# Substitutions in a minibinder against a Halomonas cytochrome c5 family protein

The target is a cytochrome c5 family protein from Halomonas.

Target sequence: MKTLSAALVAATAALAFSVTAQAEPDGEAIYNQACMACHMTGAAGAPIKGDAEAWEPRLEKGIEILYTHSIEGFNAMPPKGGNLSLSDEEVKASVDFMVSAVE

Starting binder sequence: SPPRPDATPADRRLRARMIAFFETVLRAYERYSRKVERLERYLDRVQDRLEENGASAAGLAEEARVAAELVEMLQNQQDMAQFLANLRRQIDRL

Predicted structure:
Amino acid sequence: MKTLSAALVAATAALAFSVTAQAEPDGEAIYNQACMACHMTGAAGAPIKGDAEAWEPRLEKGIEILYTHSIEGFNAMPPKGGNLSLSDEEVKASVDFMVSAVE
Amino acid sequence: SPPRPDATPADRRLRARMIAFFETVLRAYERYSRKVERLERYLDRVQDRLEENGASAAGLAEEARVAAELVEMLQNQQDMAQFLANLRRQIDRL
Repeated sequence: MKTLSAALVAATAALAFSVTAQAEPDGEAIYNQACMACHMTGAAGAPIKGDAEAWEPRLEKGIEILYTHSIEGFNAMPPKGGNLSLSDEEVKASVDFMVSAVE
Repeated sequence: SPPRPDATPADRRLRARMIAFFETVLRAYERYSRKVERLERYLDRVQDRLEENGASAAGLAEEARVAAELVEMLQNQQDMAQFLANLRRQIDRL
């Protein structure tokens, strides 16, 4: 049991080379790095990824409004989810990824 | 850390908003971490039963299922920790 935890801790040292914050618009990678903390847990009232009921009223406002709110911030979500180094295109890619989970 | 000496009122508002956001995400990370701990303890119990009673097919299947879930949760926990570290760095620049 305890060795399982130690093995997983050792694996964290290897993640330094696998964290490639490339400027590519890979929505899933961006979601995992910049959005998942809230959109997996519901923190700060975030709609949980894959929860169609939570996403429905947001989708009714249209995709352009979702992009704008994600880029500029909205309610408890700061601009770009707090990762100010993301390009607008990267943010849009992460929104598209999350929207795809409820379509 | 204190705001930069040349920060505008808008910069200070953003920084304050990001600090509040950091604290909210930190609480979610702590809750998630407690879920990880509960799953670790459950896996310990499954493994103890296998050692005591012999390795039934059902017991081995349950161990595999729980171990796979734990690996996924630990990866998510690491990603949340990295997000918080990056968010703190963003705040420090404001």

All structures and binding effects here are computed, not measured, and may be mistaken.

## L14Q/E40L/F83W

In the starting binder, our working design, L14 rests on target P79, E40 grazes target M1, and F83 lies against target A34 and A37. Would you predict stronger or weaker binding with these substitutions?

Result: Much weaker, as modelled. W83 adds hydrogen bonds to the target backbone at A34 and G81, but Q14 leaves P79, the binder shifts, and its R17 loses backbone bonds to target N75 and M77. The larger ring may force this move.

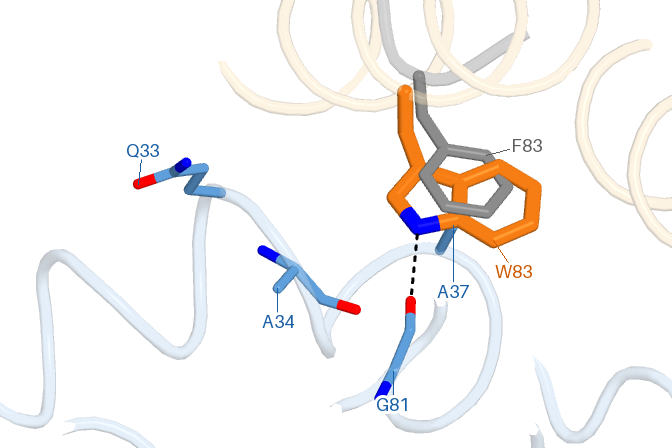
F83W beside target A34, A37 and G81, with the old binder laid onto the new pose (old side chain gray, new orange, target blue). Only one of the repeated predictions is pictured each time, with dashes for its possible hydrogen bonds; the text goes by what most predictions agree on, which may be fewer bonds.

## F21G/L43F/L74K

Binder F21 sits against target C38 and P78, L43 brushes target L4, and L74 has no steady partner. How is this mutant expected to bind compared with the working design?

Result: Far more weakly, with no reliable placement predicted. Glycine removes the ring and favors helices poorly, making F21G the likeliest cause.

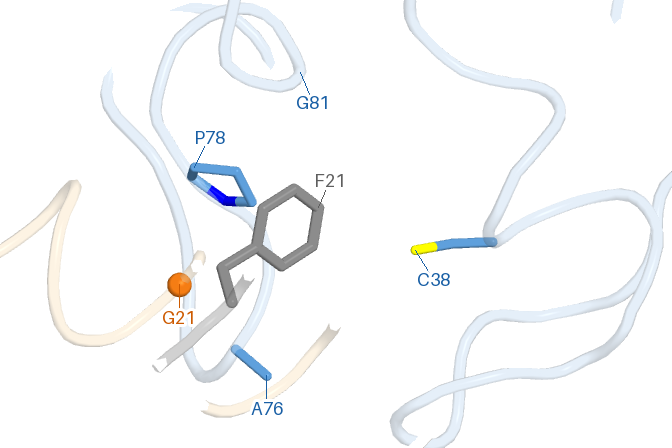
F21G near target C38, A76 and P78.

## M80R/L87F/Q90K

Binder M80 contacts target M36 and A37, L87 meets target G82, and Q90 touches target L84 and hydrogen-bonds to its backbone. Claim: this mutant is predicted to bind better. Agree or disagree?

Result: Disagree; it fares far worse, and its binding mode is uncertain. Arginine may be ill-suited to a spot between nonpolar side chains.

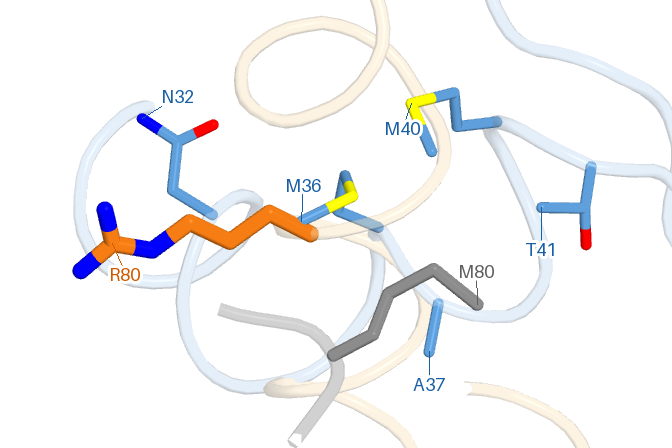
M80R near target M36 and A37, with the mutant laid onto the earlier pose.

## L14W/N76I

Binder L14 covers target P79, and N76 lies against target M36 and M40. Should predicted binding strengthen or weaken?

Result: It weakens greatly, leaving no dependable model of the complex. Tryptophan's bulk or isoleucine's branching may fit badly, despite the nonpolar surroundings.

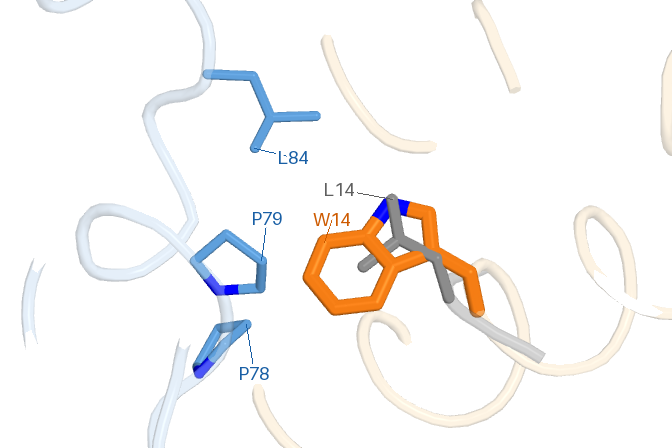
L14W near target P79 and L84, with the mutant laid onto the earlier pose.

## D44I/Q90Y

Binder D44 skims target M1, while Q90 bonds to the backbone of target L84. How does the mutant's modelled binding compare?

Result: It is weaker. Y90 still touches L84, but without the bond, and I44 finds no steady partner. The binder shifts, pulling its L14 and R17 from their target contacts, which probably explains the decline.

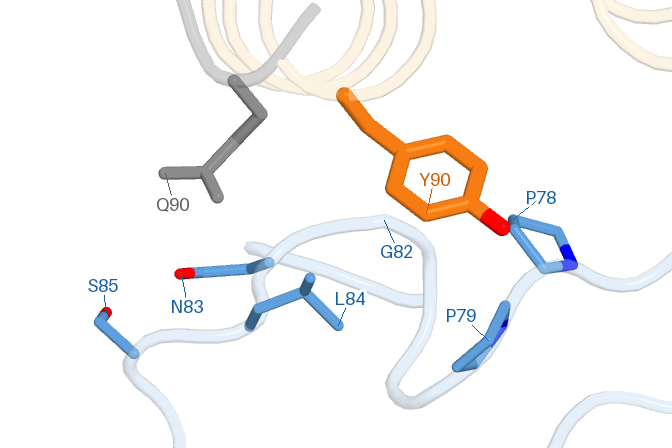
Q90Y near target G82, N83 and L84.

## F21K/L87Y

Binder F21 nestles against target C38 and P78, and L87 against target G82. Claim: these substitutions improve predicted binding. Agree or disagree?

Result: Disagree; it is far worse, with no trustworthy docking. A flexible, charged lysine is probably a poor stand-in for a flat nonpolar ring, though Y87 may contribute.

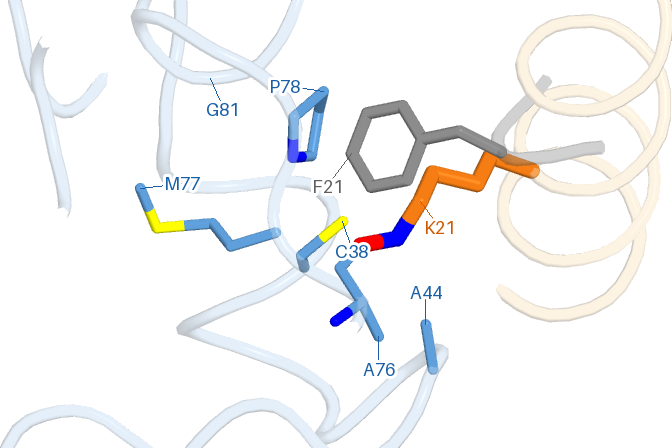
F21K near target C38, A44 and P78.

## M18I/F83W

Binder M18 touches target G82 and L84, and F83 covers target A34 and A37. Would you expect a stronger or weaker binder?

Result: A much weaker one, by prediction, and its position is unresolved. Both mutants with W83 fare badly, hinting that it is too large, although neither isolates it.

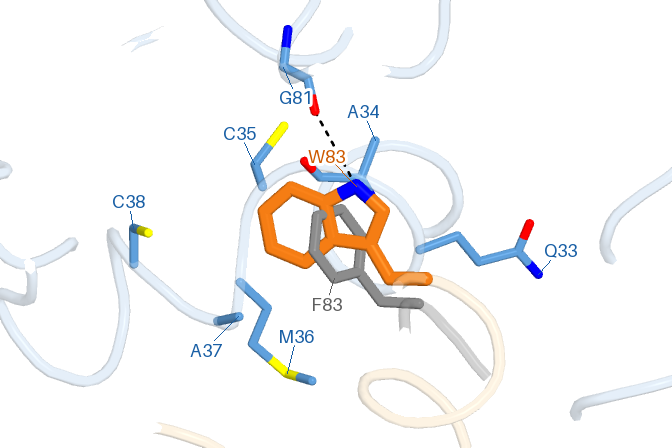
F83W near target A34, A37 and G81.

## T24S/Y42R/Q90N

Binder T24 contacts target A44, Y42 has no lasting target contact, and Q90 bonds to target L84. How does predicted binding compare with the working design's?

Result: About the same, so the working design stays. S24 gains a backbone hydrogen bond to target A44, and the shorter N90 bonds to target G82 instead. Binder M18 loses target L84, so gains and losses may cancel.

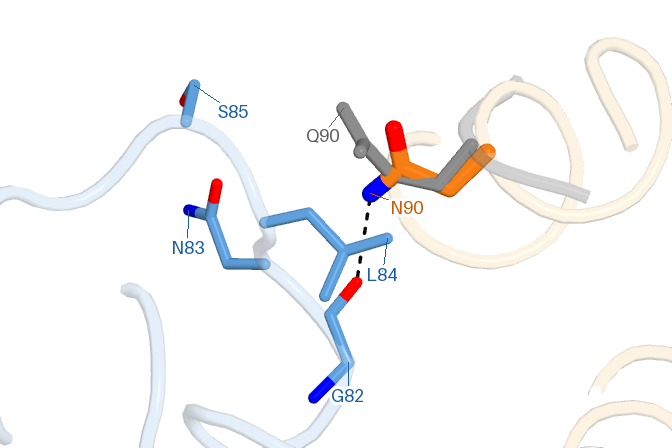
Q90N near target G82, N83 and L84.

## F83L/Q90N

Binder F83 lies over target A34 and A37, and Q90 reaches target L84. Claim: this mutant binds better in the model. Agree or disagree?

Result: Disagree; it is far worse and cannot be placed reliably. Q90N was tolerated in the previous mutant, so suspicion falls on leucine, which may cover the alanines less well than a ring.

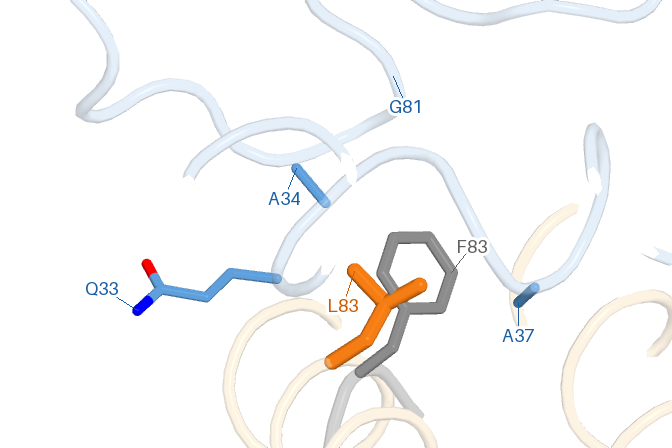
F83L near target A34, A37 and G81.

## F21K/D79Y

Binder F21 contacts target C38 and P78, and D79 lies against target M36. Is the predicted binding stronger or weaker after substitution?

Result: Much weaker, with no credible arrangement of the complex. F21K now fares badly with different companions, reinforcing the case for the ring.

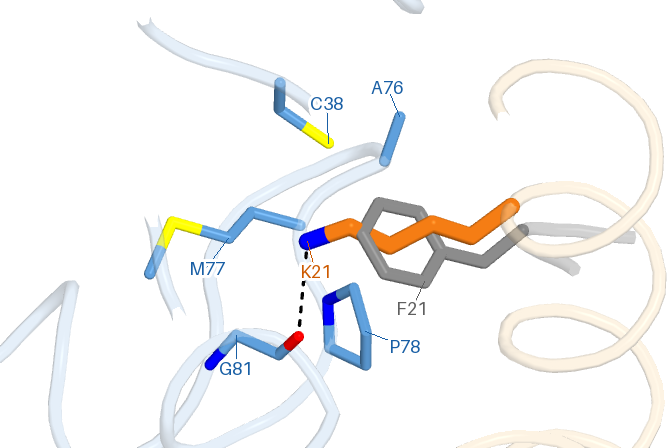
F21K near target C38, M77 and P78.

## R17K/T24S/A28Q

Binder R17 bonds to the backbone of target N75 and M77, T24 meets target A44, and A28 grazes target T41 and A43. How is this mutant expected to compare?

Result: It is predicted to bind more weakly. Yet K17 keeps arginine's bonds, S24 bonds to target A44, and Q28 settles against target T41 and A43. These contacts do not explain the decline.

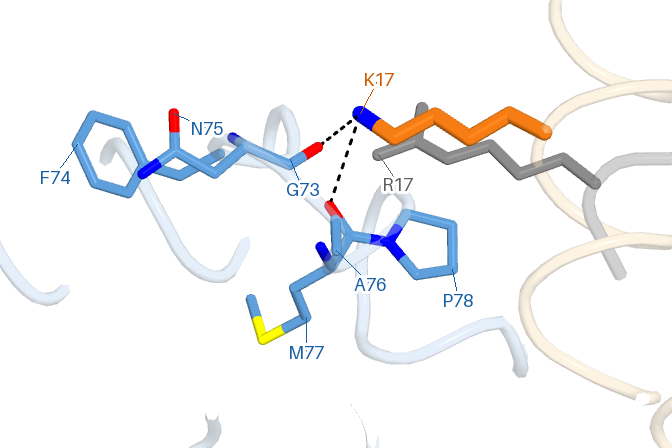
R17K near target N75, A76, M77 and P78.

## L74F/L87E

Binder L74 makes no steady target contact, while L87 touches target G82. Claim: predicted binding improves. Agree or disagree?

Result: Disagree; it is about equal, and the starting binder remains the working design. E87 still touches G82, and binder Q90 gains a bond to that residue's backbone. Position 87 may be exposed enough to tolerate charge.

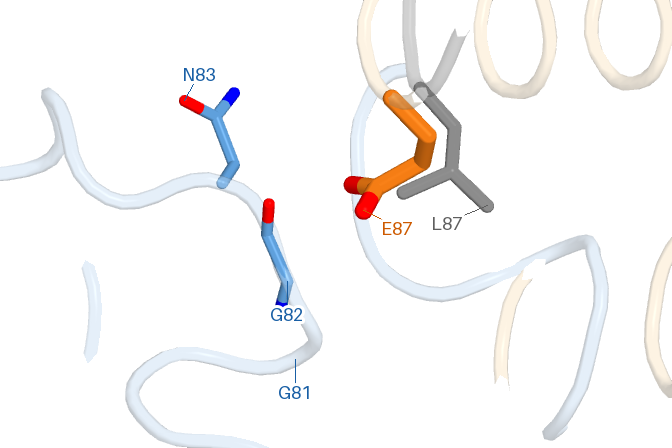
L87E near target G81, G82 and N83.

## D79L/F83Y

Binder D79 abuts target M36, and F83 covers target A34 and A37. Would you call the modelled mutant a stronger or weaker binder?

Result: Much stronger, and it becomes the working design. L79 contacts target N32 as well as M36, while Y83 keeps both alanines and hydrogen-bonds to the backbone of target G81. Leucine probably suits methionine better than a charge does, and tyrosine adds a hydroxyl with little extra bulk. Their shares of the gain cannot be separated.

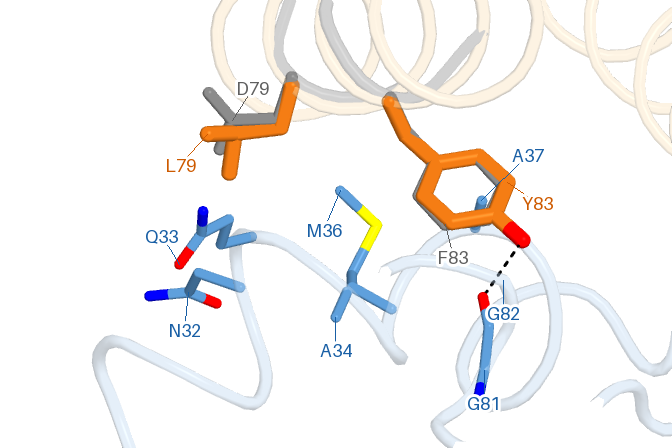
F83Y and D79L near target N32, M36, A34, A37 and G81.

## D11E/A20P/N86M

Binder D11 and A20 have no steady target partners, and N86 brushes target N83. How does predicted binding compare with the new working design's?

Result: It is tighter, and all three substitutions are carried forward. M86 lies against target G82 and N83, and binder Y83 now also rests on target G81. Methionine's reach along this loop is a plausible cause, but E11 and P20, despite making no steady target contact, could act through the helix.

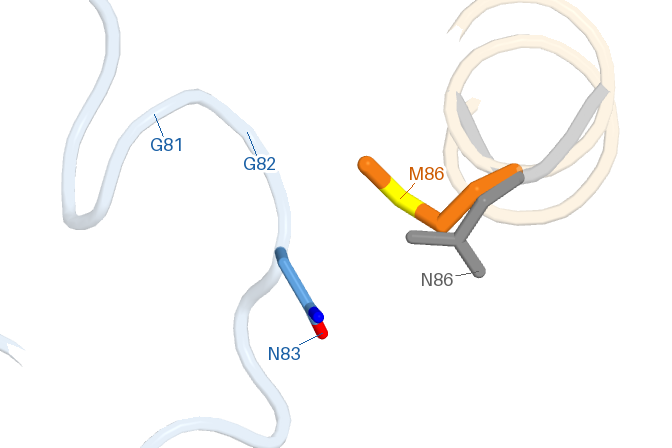
N86M near target G81, G82 and N83.

## L14K/Q90V

Binder L14 now touches target P79 and L84, and Q90 bonds to L84's backbone. Claim: this mutant is expected to bind better. Agree or disagree?

Result: Disagree; predicted binding is about equal, and the working design stays. K14 and V90 only skim the target, and binder M18 and L87 lose target G82. Those losses cost surprisingly little, suggesting that these contacts are secondary.

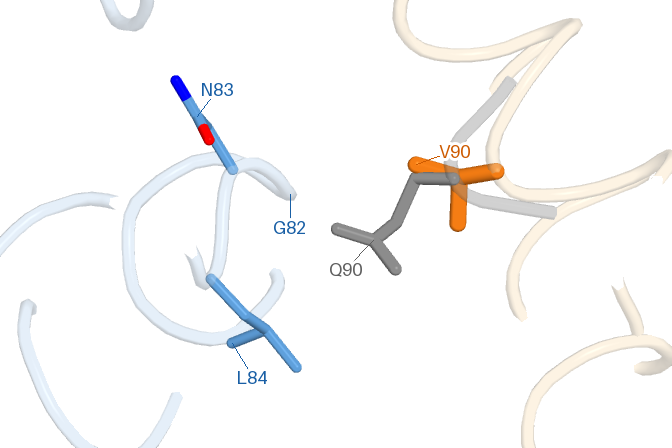
Q90V near target G82, N83 and L84.

## F21N/V25A/L79Q

Binder F21 contacts target C38, A44 and P78, V25 grazes target A37 and C38, and L79 meets target N32 and M36. Would predicted binding rise or fall?

Result: It falls sharply, with no convincing placement. Two nonpolar contact residues turn polar and another shrinks, probably stripping away too much hydrophobic surface.

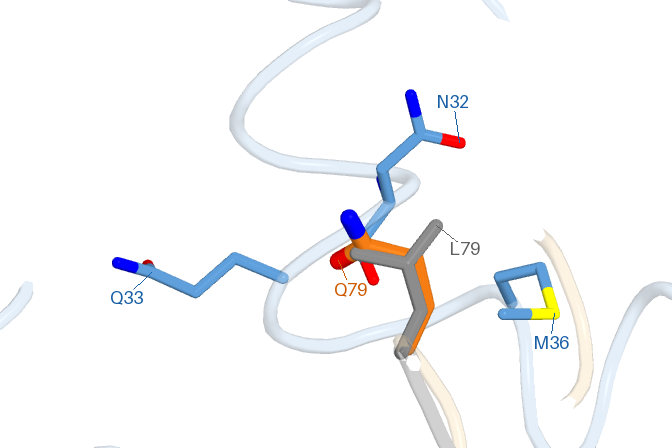
L79Q near target N32 and M36, with the mutant laid onto the earlier pose.

## T24E/A28V/L87I

Binder T24 touches target A44, A28 skims target T41 and A43, and L87 meets target G82. How does the mutant bind in the model?

Result: More weakly than the working design. E24 bonds to A44's backbone and V28 makes fuller contact, but binder M18, Y83 and Q90 lose interactions with the target's G81–L84 loop. Added bulk or altered branching may unsettle that fit.

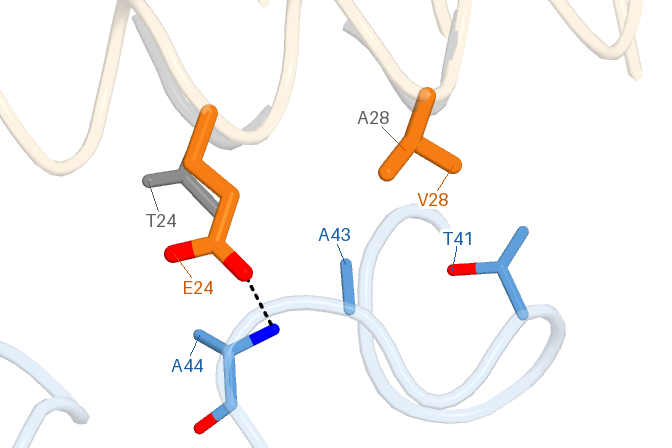
T24E and A28V near target T41, A43 and A44.

## L14M/L79I/Q90N

Binder L14 contacts target P79 and L84, L79 contacts target N32 and M36, and Q90 bonds to target L84. Claim: these conservative substitutions improve predicted binding. Agree or disagree?

Result: Disagree; it is worse. I79 keeps its partners and N90 bonds to target G82, but M14 only grazes target P79. Binder M18, M80 and Y83 also lose contacts, so small shape changes may add up.

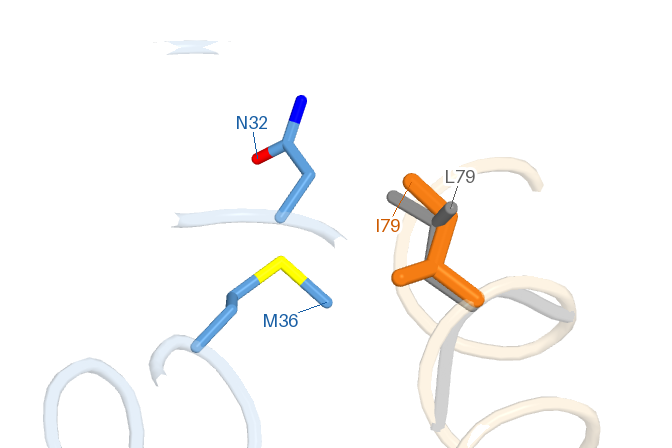
L79I near target N32 and M36.

## T24W/M80Y

Binder T24 rests on target A44, and M80 fits against target M36, A37 and T41. Would you predict a stronger or weaker binder?

Result: Far weaker, with no reliable bound structure. Either large ring could crowd a site that suits a slimmer side chain.

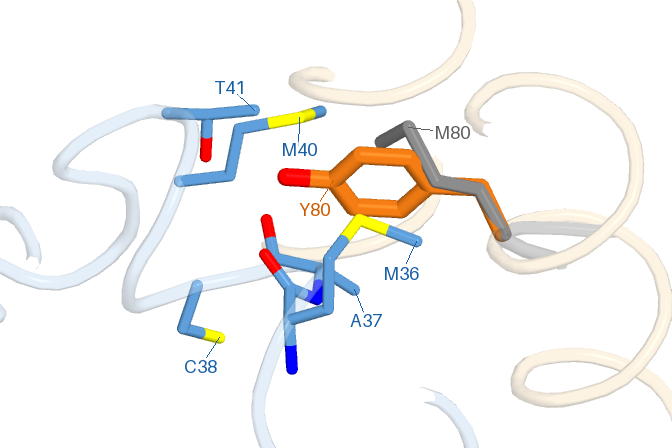
M80Y near target M36, A37 and T41, with the mutant laid onto the earlier pose.

## What the target wants from a binder

The best design carries D11E/A20P/D79L/F83Y/N86M. It has a confidently modelled interface and is predicted to bind far better than the start.

Final binder sequence: SPPRPDATPAERRLRARMIPFFETVLRAYERYSRKVERLERYLDRVQDRLEENGASAAGLAEEARVAAELVEMLQNQQLMAQYLAMLRRQIDRL

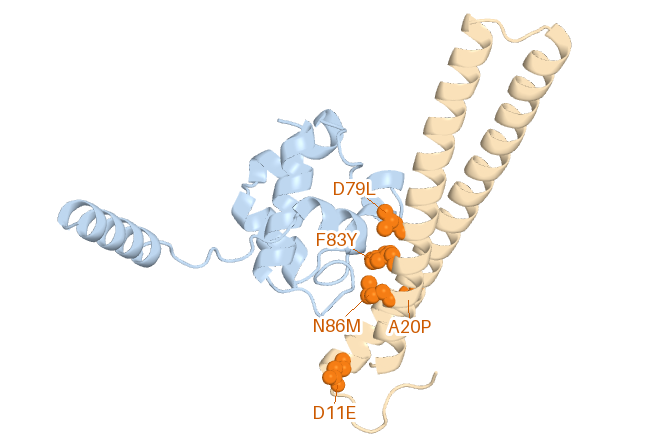
The whole final complex, with the target pale blue, the binder pale orange and the substituted side chains as orange spheres.

The predictions favor a largely nonpolar interface with well-placed hydrogen bonds to the target backbone, although every substitution was tried in company. On the binder's first helix, they favor phenylalanine at 21 against target C38, A44 and P78, and a small residue at 24 beside target A44. On the second, they favor leucine at 79 and methionine at 80 around target M36, and tyrosine at 83, covering target A34 and A37 and bonding to G81. Methionine at binder 86 appears to suit target G82 and N83, while binder positions 14, 87 and 90 accept some variation.

The predictions argue against losing the ring at binder 21, putting arginine or tyrosine at 80, and using tryptophan or leucine at 83. They also caution against extra bulk at 24 and 28, and against gaining a local contact at the expense of the fit elsewhere.